Engineer: A tryptophan sits on a strand in the middle of this site, on a bacterial protein containing a pyridine nucleotide-disulphide oxidoreductase dimerisation domain.

The target sequence is MIYTAPELAWVGRNEEELKEAGIDYRIGKFPFTANGRAKVNNTTDGFVKILADAATDRVLGVHILGAHAGDMIAEAAIAMEFSASAEDIARTCHAHPTLTEAVKEAALAVEDRALHM

The starting 89-residue minibinder is MNYLRMKPVSEDEREEALSKYETITFEPPPSSKTAFQALMDAMQYVAKYLANDEDDSDFEEDGGVKYRNLNVIVDGKVYESEFYRFPER

Folding the sequences together gives this model.
């Protein structure tokens, strides 16, 4: 029996704040259902969402929903403290299989969405 | 950094919880197929609600961490939303 309270953790801005500021942005989102460690741990509910400036690729916000969101958000906080781009996160090696691999995948999705426009 | 957790409130605690904290009601969209999905949608709604609160007077503070609790009703079930805002520096 598992009574895991879901967590939501975030740094930076949400979409409404970006829209109100007139900032064009891209979204990368990766569900835990596609993450190998989440499947093994039976913690597949949730996602990582990254918002990046459409012109500069700078990370403007990261939102993580899931059982371990509070632990996972630290890398996003650090990345933003040093003004990382989504590409910076996407290029950074993440151990496999890990939950934080989803953060890398969300960052890759920022670029993939732009390519499909 | 912000952190939000929602914990179900038991029937034994329902009356006390509802009298103790502000209560908001979230109506899940039709696309929410499961109770868990409805809860995830509620959490995102609460996060937006709290992010737009520019008046920190409703927050308590301990050790530099600001926090605020709300009751959130989703499909008639009460959850205690625990929100923490950690300083960025």
């Amino acid at each position: 029996m598992i009574y895991t309270a879901p967590e939501l953790a975030w740094v930076g801005r949400n979409e409404e704040e970006l829209k109100e500021a007139g900032i064009d942005y891209r979204i990368g989102k990766f569900p835990f259902t596609a993450n190998g460690r989440a499947k093994v741990n039976n913690t597949t509910d949730g996602f990582v969402k990254i918002l990046a400036d459409a012109a500069t690729d700078r990370v403007l916000g990261v939102h993580i929903l899931g059982a371990h969101a509070g632990d996972m958000i630290a890398e996003a906080a650090i990345a933003m403290e040093f003004s990382a781009s989504a590409e910076d996160i996407a290029r950074t090696c993440h151990a496999h299989p890990t939950l934080t691999e989803a953060v890398k995948e969300a960052a890759l999705a920022v670029e993939d969405r732009a390519l499909h426009m | 950094m912000n952190y939000l957790r929602m914990k179900p409130v038991s029937e034994d605690e329902r009356e006390e919880a509802l009298s103790k904290y502000e209560t908001i009601t979230f109506e899940p969209p039709p696309s929410s197929k499961t109770a868990f999905q409805a809860l995830m949608d509620a959490m995102q709604y609460v996060a937006k609600y709290l992010a737009n609160d520019e008046d920190d007077s409703d927050f308590e503070e301990d050790g530099g961490v600001k926090y605020r609790n709300l009751n959130v009703i989703v499909d008639g079930k009460v959850y205690e939303s625990e929100f923490y805002r950690f300083p960025e520096r």

How do they meet?

Analyst: The structures and binding outcomes here are all computed, and no binder has been made or measured. The binder's first strand pairs with the target strand carrying that tryptophan, W10, while its second helix covers target P6, L65, F47 and W10.

Engineer: Is the variant with binder substitutions Y3D, M6Q and A47L predicted to bind better?

Analyst: No, predicted worse, with no reliable pose. Originally, binder Y3 hydrogen-bonds to target E7, M6 grazes the target, and A47 rests against W10. Aspartate might repel E7 and leucine might crowd W10, but their effects cannot be separated.

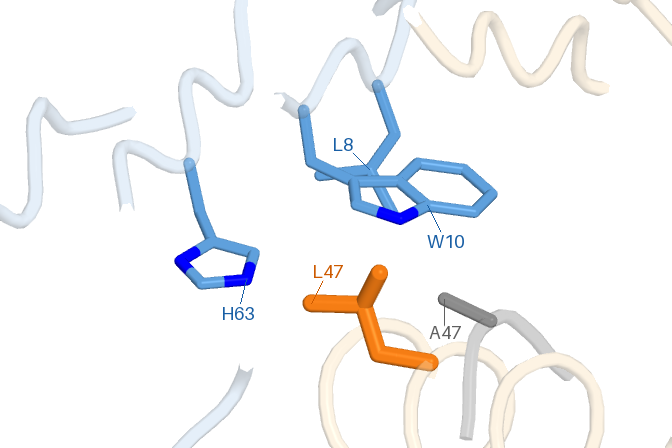
A47L beside target L8, W10 and H63, with the old side chain gray, the new one orange and target residues blue. In every panel, a dashed line is a polar contact in that particular model; the discussion ignores those that don't recur across predictions.

Engineer: Is Y3K with L4M and A47G modelled to bind more tightly than the start?

Analyst: No, less tightly, and its placement is uncertain. Binder L4 normally pairs backbones with target L8 and leans on its side chain. Losing both the Y3 ring and the A47 methyl may thin the packing.

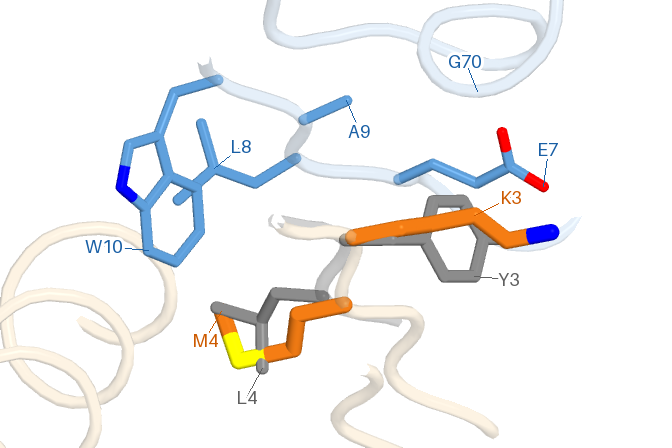
Y3K and L4M with target E7, L8, A9, W10 and G70.

Engineer: Would F36L, in the second helix, change predicted binding?

Analyst: Yes, it is predicted to bind far more strongly and becomes the current lead. Leucine touches target P6 and D45, as phenylalanine does, while binder M40 gains contact with P6 and G46. The smaller hydrophobic side chain plausibly lets the helix settle more snugly.

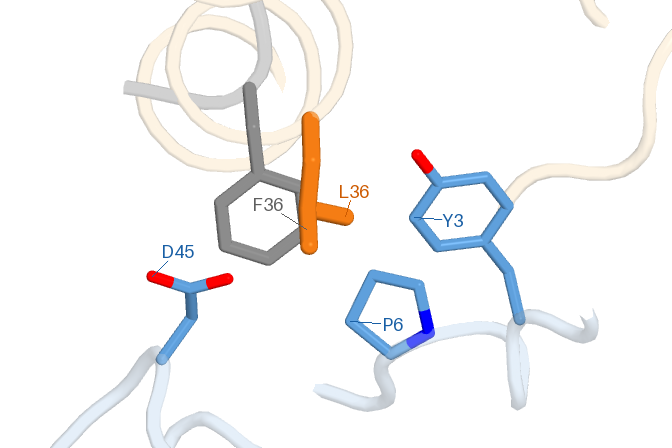
F36L near the target's Y3, P6 and D45.

Engineer: Is the E61D variant predicted to be the better binder?

Analyst: No, predicted comparable, so the current lead stays. Neither acid, on the binder's third strand, makes lasting contact with the target.

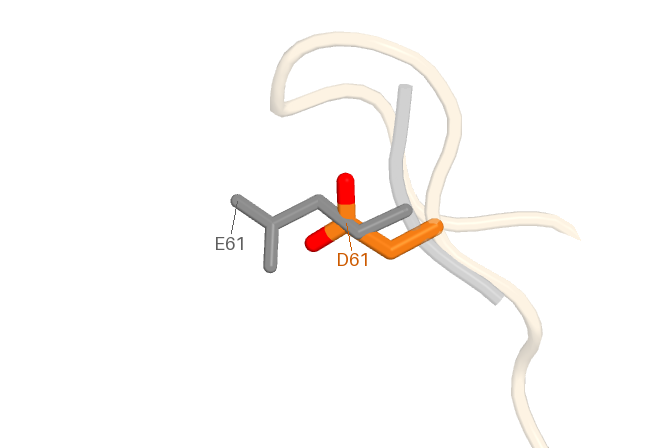
E61D, with no target residue close enough to draw.

Engineer: Is L4A with A47L and K48Q expected to bind more tightly than the current lead?

Analyst: No, far less tightly, and no dependable pose emerges. Alanine would offer target L8 less surface, leucine adds bulk beside W10, and glutamine removes a positive charge near E16. Any could contribute.

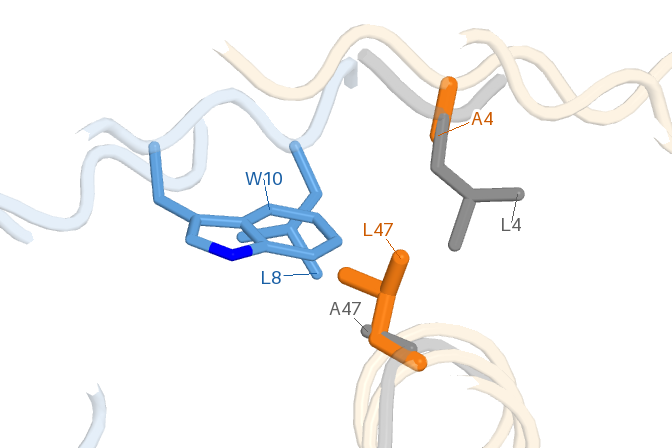
L4A and A47L overlaid on the earlier pose, with target L8 and W10.

Engineer: Would N2I, Y3K and L4F together alter predicted binding?

Analyst: Yes, it is predicted to be far weaker, with the docking unresolved. In the current lead, binder N2 and L4 hydrogen-bond through their backbones to target W10 and L8. Replacing three consecutive side chains may disturb that pairing.

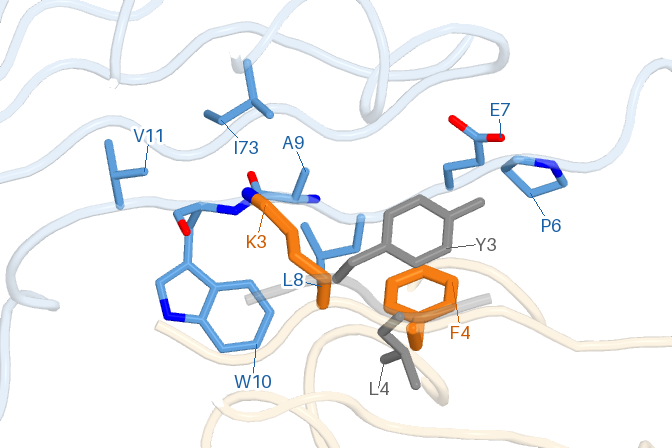
Y3K and L4F overlaid on the earlier pose, with target P6 through V11 and I73.

Engineer: Is the M43Y, Q44V and A47H variant predicted to be better?

Analyst: No, predicted far worse, in a different pose. Binder M43 lies against target P6, E7 and L65, whereas tyrosine contacts L8, A9 and W10, hydrogen-bonding to the backbone of the latter two. V44 lacks glutamine's packing against F47 and L65, while H47 still meets W10. The larger side chains may not fit the original arrangement.

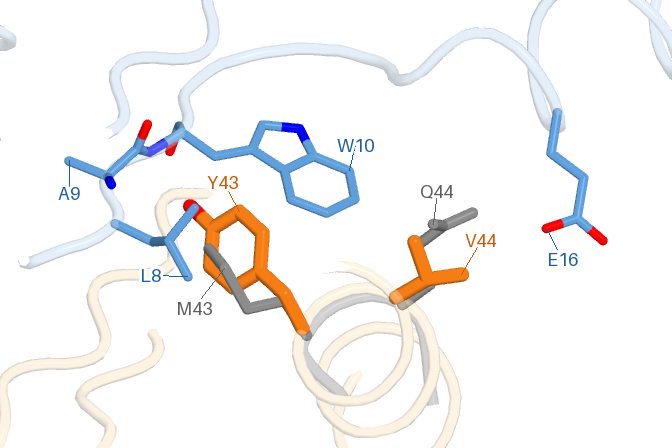
M43Y and Q44V with target L8, A9, W10 and E16, the old binder overlaid on the new pose.

Engineer: Is N2D with M40F and K48L modelled to bind more tightly?

Analyst: No, far less tightly. Binder D2 keeps the strand pairing and adds a hydrogen bond to target W10, F40 keeps methionine's partners, and L48 only brushes N14 and E16. Binder R5 gains target A5, but L36 loses P6, perhaps displaced by the rigid ring nearby. The contacts explain little of so large a drop.

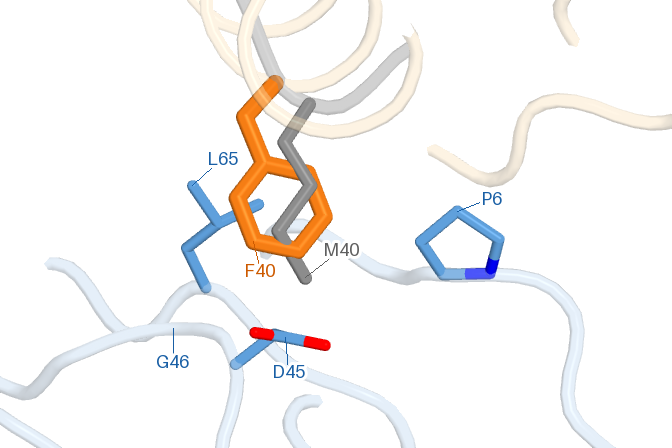
M40F among target P6, D45, G46 and L65.

Engineer: Would L4H, R5V and L39I make a predicted difference?

Analyst: Yes, much weaker predicted binding, without a trustworthy pose. In the current lead, binder L39 rests on target P6, which R5 skims. Histidine is more polar than L4, and isoleucine suits helices less well than leucine, so both contact regions may suffer.

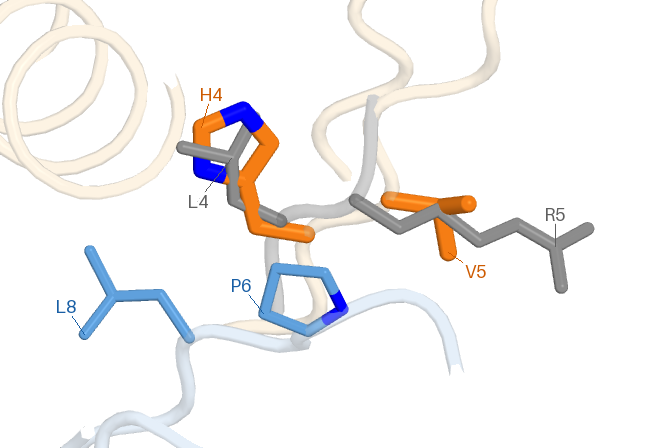
L4H and R5V overlaid on the earlier pose, with target P6 and L8.

Engineer: Is the N2Y, A17S and K77T variant predicted to be better?

Analyst: No, predicted far worse, and it cannot be placed with confidence. Of these binder positions, only N2 steadily touches the target. A bulky ring beside W10 is the natural suspect, though the other substitutions could affect the fold.

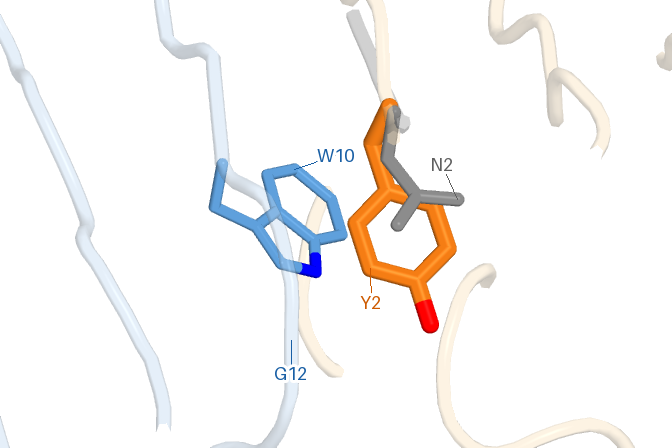
N2Y overlaid on the earlier pose, with target W10 and G12.

Engineer: Is Y3R alone expected to bind more tightly?

Analyst: No, less tightly. Arginine forms a salt bridge with target E7, and binder R5 gains contact there too, but tyrosine's packing against E7 and G70 disappears. A flat ring lying over that glycine seems worth more than the charge pair.

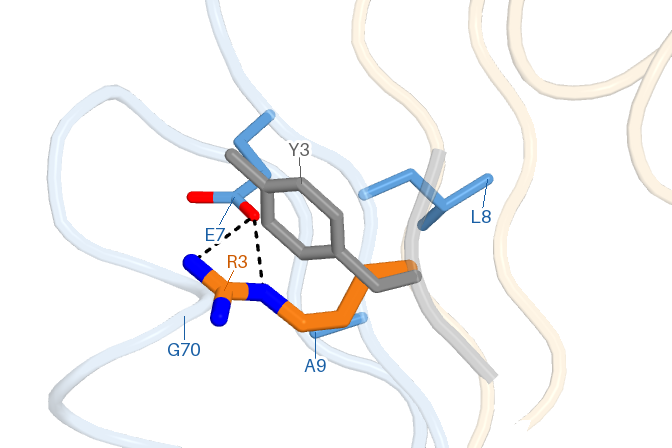
Y3R with target E7, L8, A9 and G70.

Engineer: Would R5K, M40F and N52R shift predicted binding?

Analyst: Yes, it is predicted to be weaker. Binder K5 reaches target E7, but R52 trades asparagine's hydrogen bond to E16 for glancing contacts. F40 keeps methionine's partners, yet binder L36 again loses P6, and Q44 loses F47 and L65. Both M40F variants hint that the ring unsettles its neighbours, though neither isolates it.

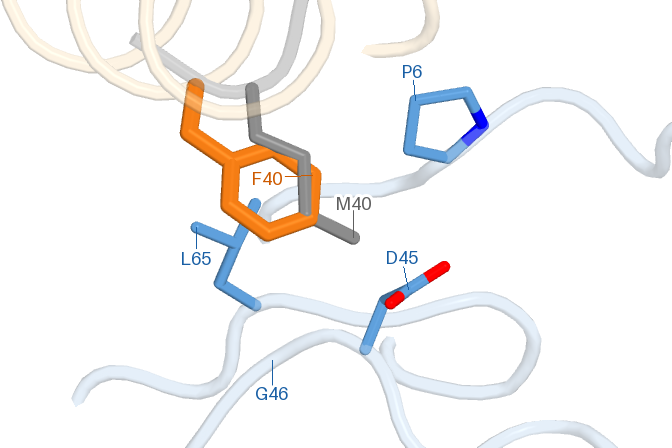
M40F beside target P6, D45, G46 and L65.

Engineer: Is the Y3H, L39N and N52S variant predicted to be better?

Analyst: No, predicted far worse. Histidine preserves tyrosine's contacts, but binder N39 leaves target P6, S52 leaves E16, and M43 exchanges L65 for L8. A polar residue replacing leucine against the proline is a plausible cause.

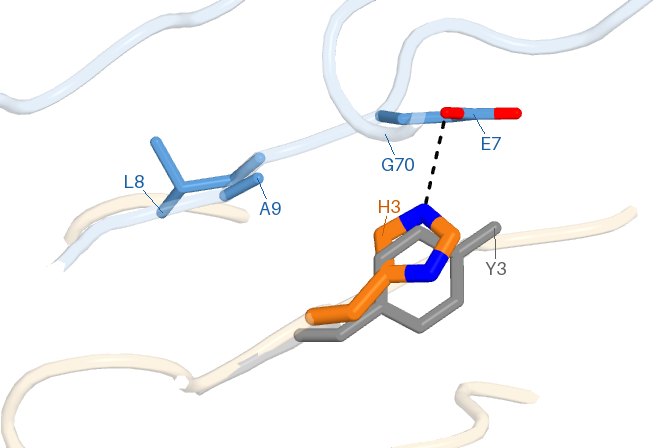
Y3H with target E7, L8, A9 and G70.

Engineer: Is F26Y with A51V and D56E modelled to bind more tightly?

Analyst: Yes, more tightly, making it the current lead. Binder A51 only grazes target N14, whereas valine packs against W10 and E17. Positions 26 and 56 make no steady target contact, so extra hydrophobic cover on the tryptophan is the likeliest explanation, although not isolated.

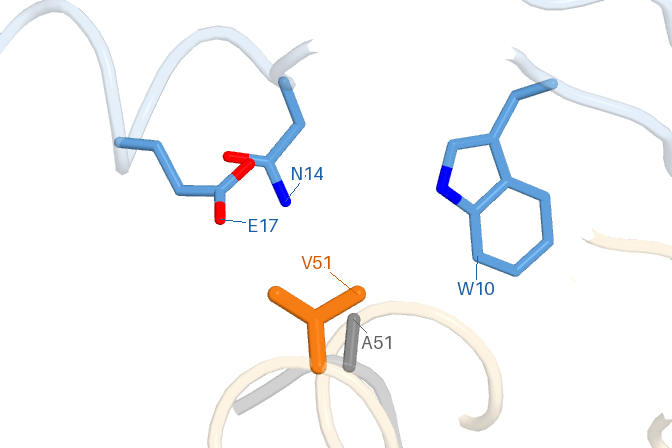
A51V with target W10, N14 and E17.

Engineer: Would D12S, N52L and E61D change predicted binding?

Analyst: Yes, it is predicted to be stronger, and all three carry forward into the current lead. None steadily touches the target, and position 52 gives up a faint contact with E16. However, binder K48 now packs against E16 and forms a salt bridge, and N2 adds a hydrogen bond to W10's backbone. The benefit looks indirect, and E61D alone made little difference earlier.

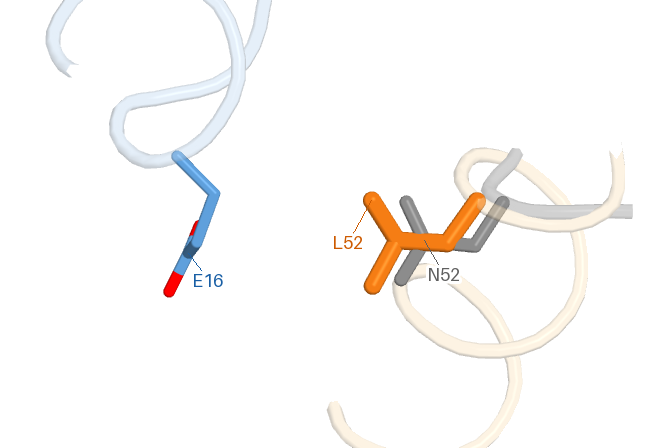
N52L near target E16.

Engineer: Is the L36R variant predicted to be better?

Analyst: No, predicted worse. Arginine keeps target P6, adds a salt bridge with D45 and hydrogen-bonds to T4's backbone, while binder N2 loses its extra bond to W10. With phenylalanine also behind leucine, this position appears to favor a compact hydrophobic side chain.

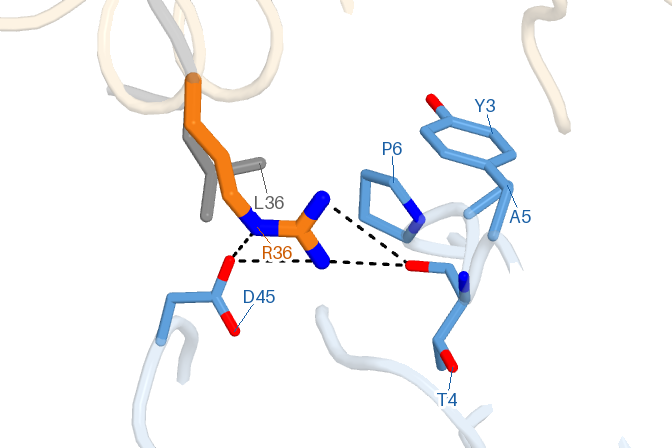
L36R with the target's Y3, T4, A5, P6 and D45.

Engineer: Is F83I expected to bind more tightly?

Analyst: No, far less tightly. Phenylalanine, on the binder's fifth strand, packs against target W10, and isoleucine loses that contact. The ring's reach and broad face probably help enclose the tryptophan.

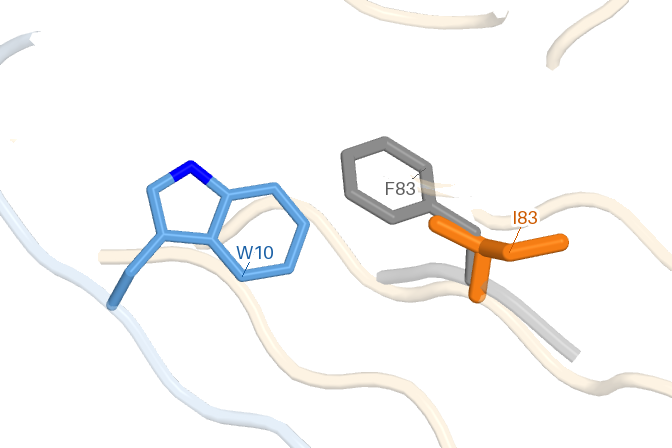
F83I beside target W10.

Engineer: Would Y3N, M43L and K48N affect predicted binding?

Analyst: Yes, it is predicted to be far weaker, and the pose shifts. Binder N3 loses the hydrogen bond to target E7 and the G70 packing, L43 loses L8, and N48 loses the E16 salt bridge. Binder N2, L4 and L36 also shed contacts. Shortening three interface side chains seems to loosen the whole fit.

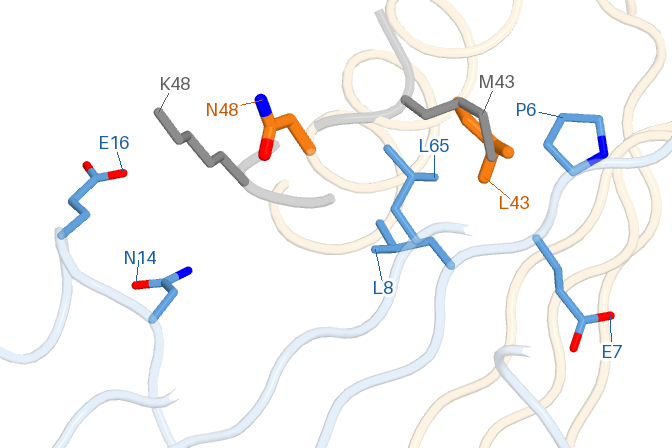
M43L and K48N with target P6, E7, L8, N14, E16 and L65.

Engineer: Which design is best overall?

Analyst: The one carrying D12S, F26Y, F36L, A51V, N52L, D56E and E61D. It is predicted to bind far better than the start, with a confidently modelled interface.

Its sequence is MNYLRMKPVSESEREEALSKYETITYEPPPSSKTALQALMDAMQYVAKYLVLDEDESDFEDDGGVKYRNLNVIVDGKVYESEFYRFPER

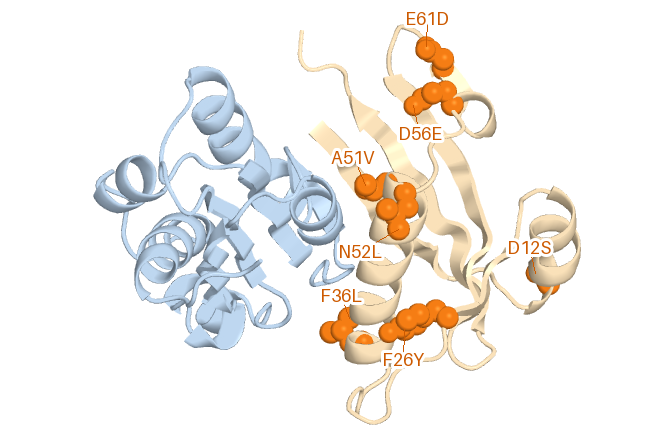
The final complex, with the target pale blue, the binder pale orange and side chains that differ from the start as orange spheres.

Engineer: What does this target want from a binder?

Analyst: The predictions favor a strand paired with target L8 and W10 through binder N2 and L4, with M1 against V11 and I73, and a tyrosine at 3 spanning E7 and G70. They favor enclosing W10 with small A47, V51 and aromatic F83, and covering the P6 and L65 patch with leucines at 36 and 39, flexible methionines at 40 and 43, and Q44 reaching F47. At the edges, binder K48 and R89 pair with target E16 and E81.

Single substitutions argue against arginine at 3 or 36, despite the salt bridges, against phenylalanine at 36, and against losing the ring at 83. More tentatively, since these come from combined substitutions, the predictions disfavor bulk at 2, 40, 43 or 47, polarity at 39, and replacing L4 or K48.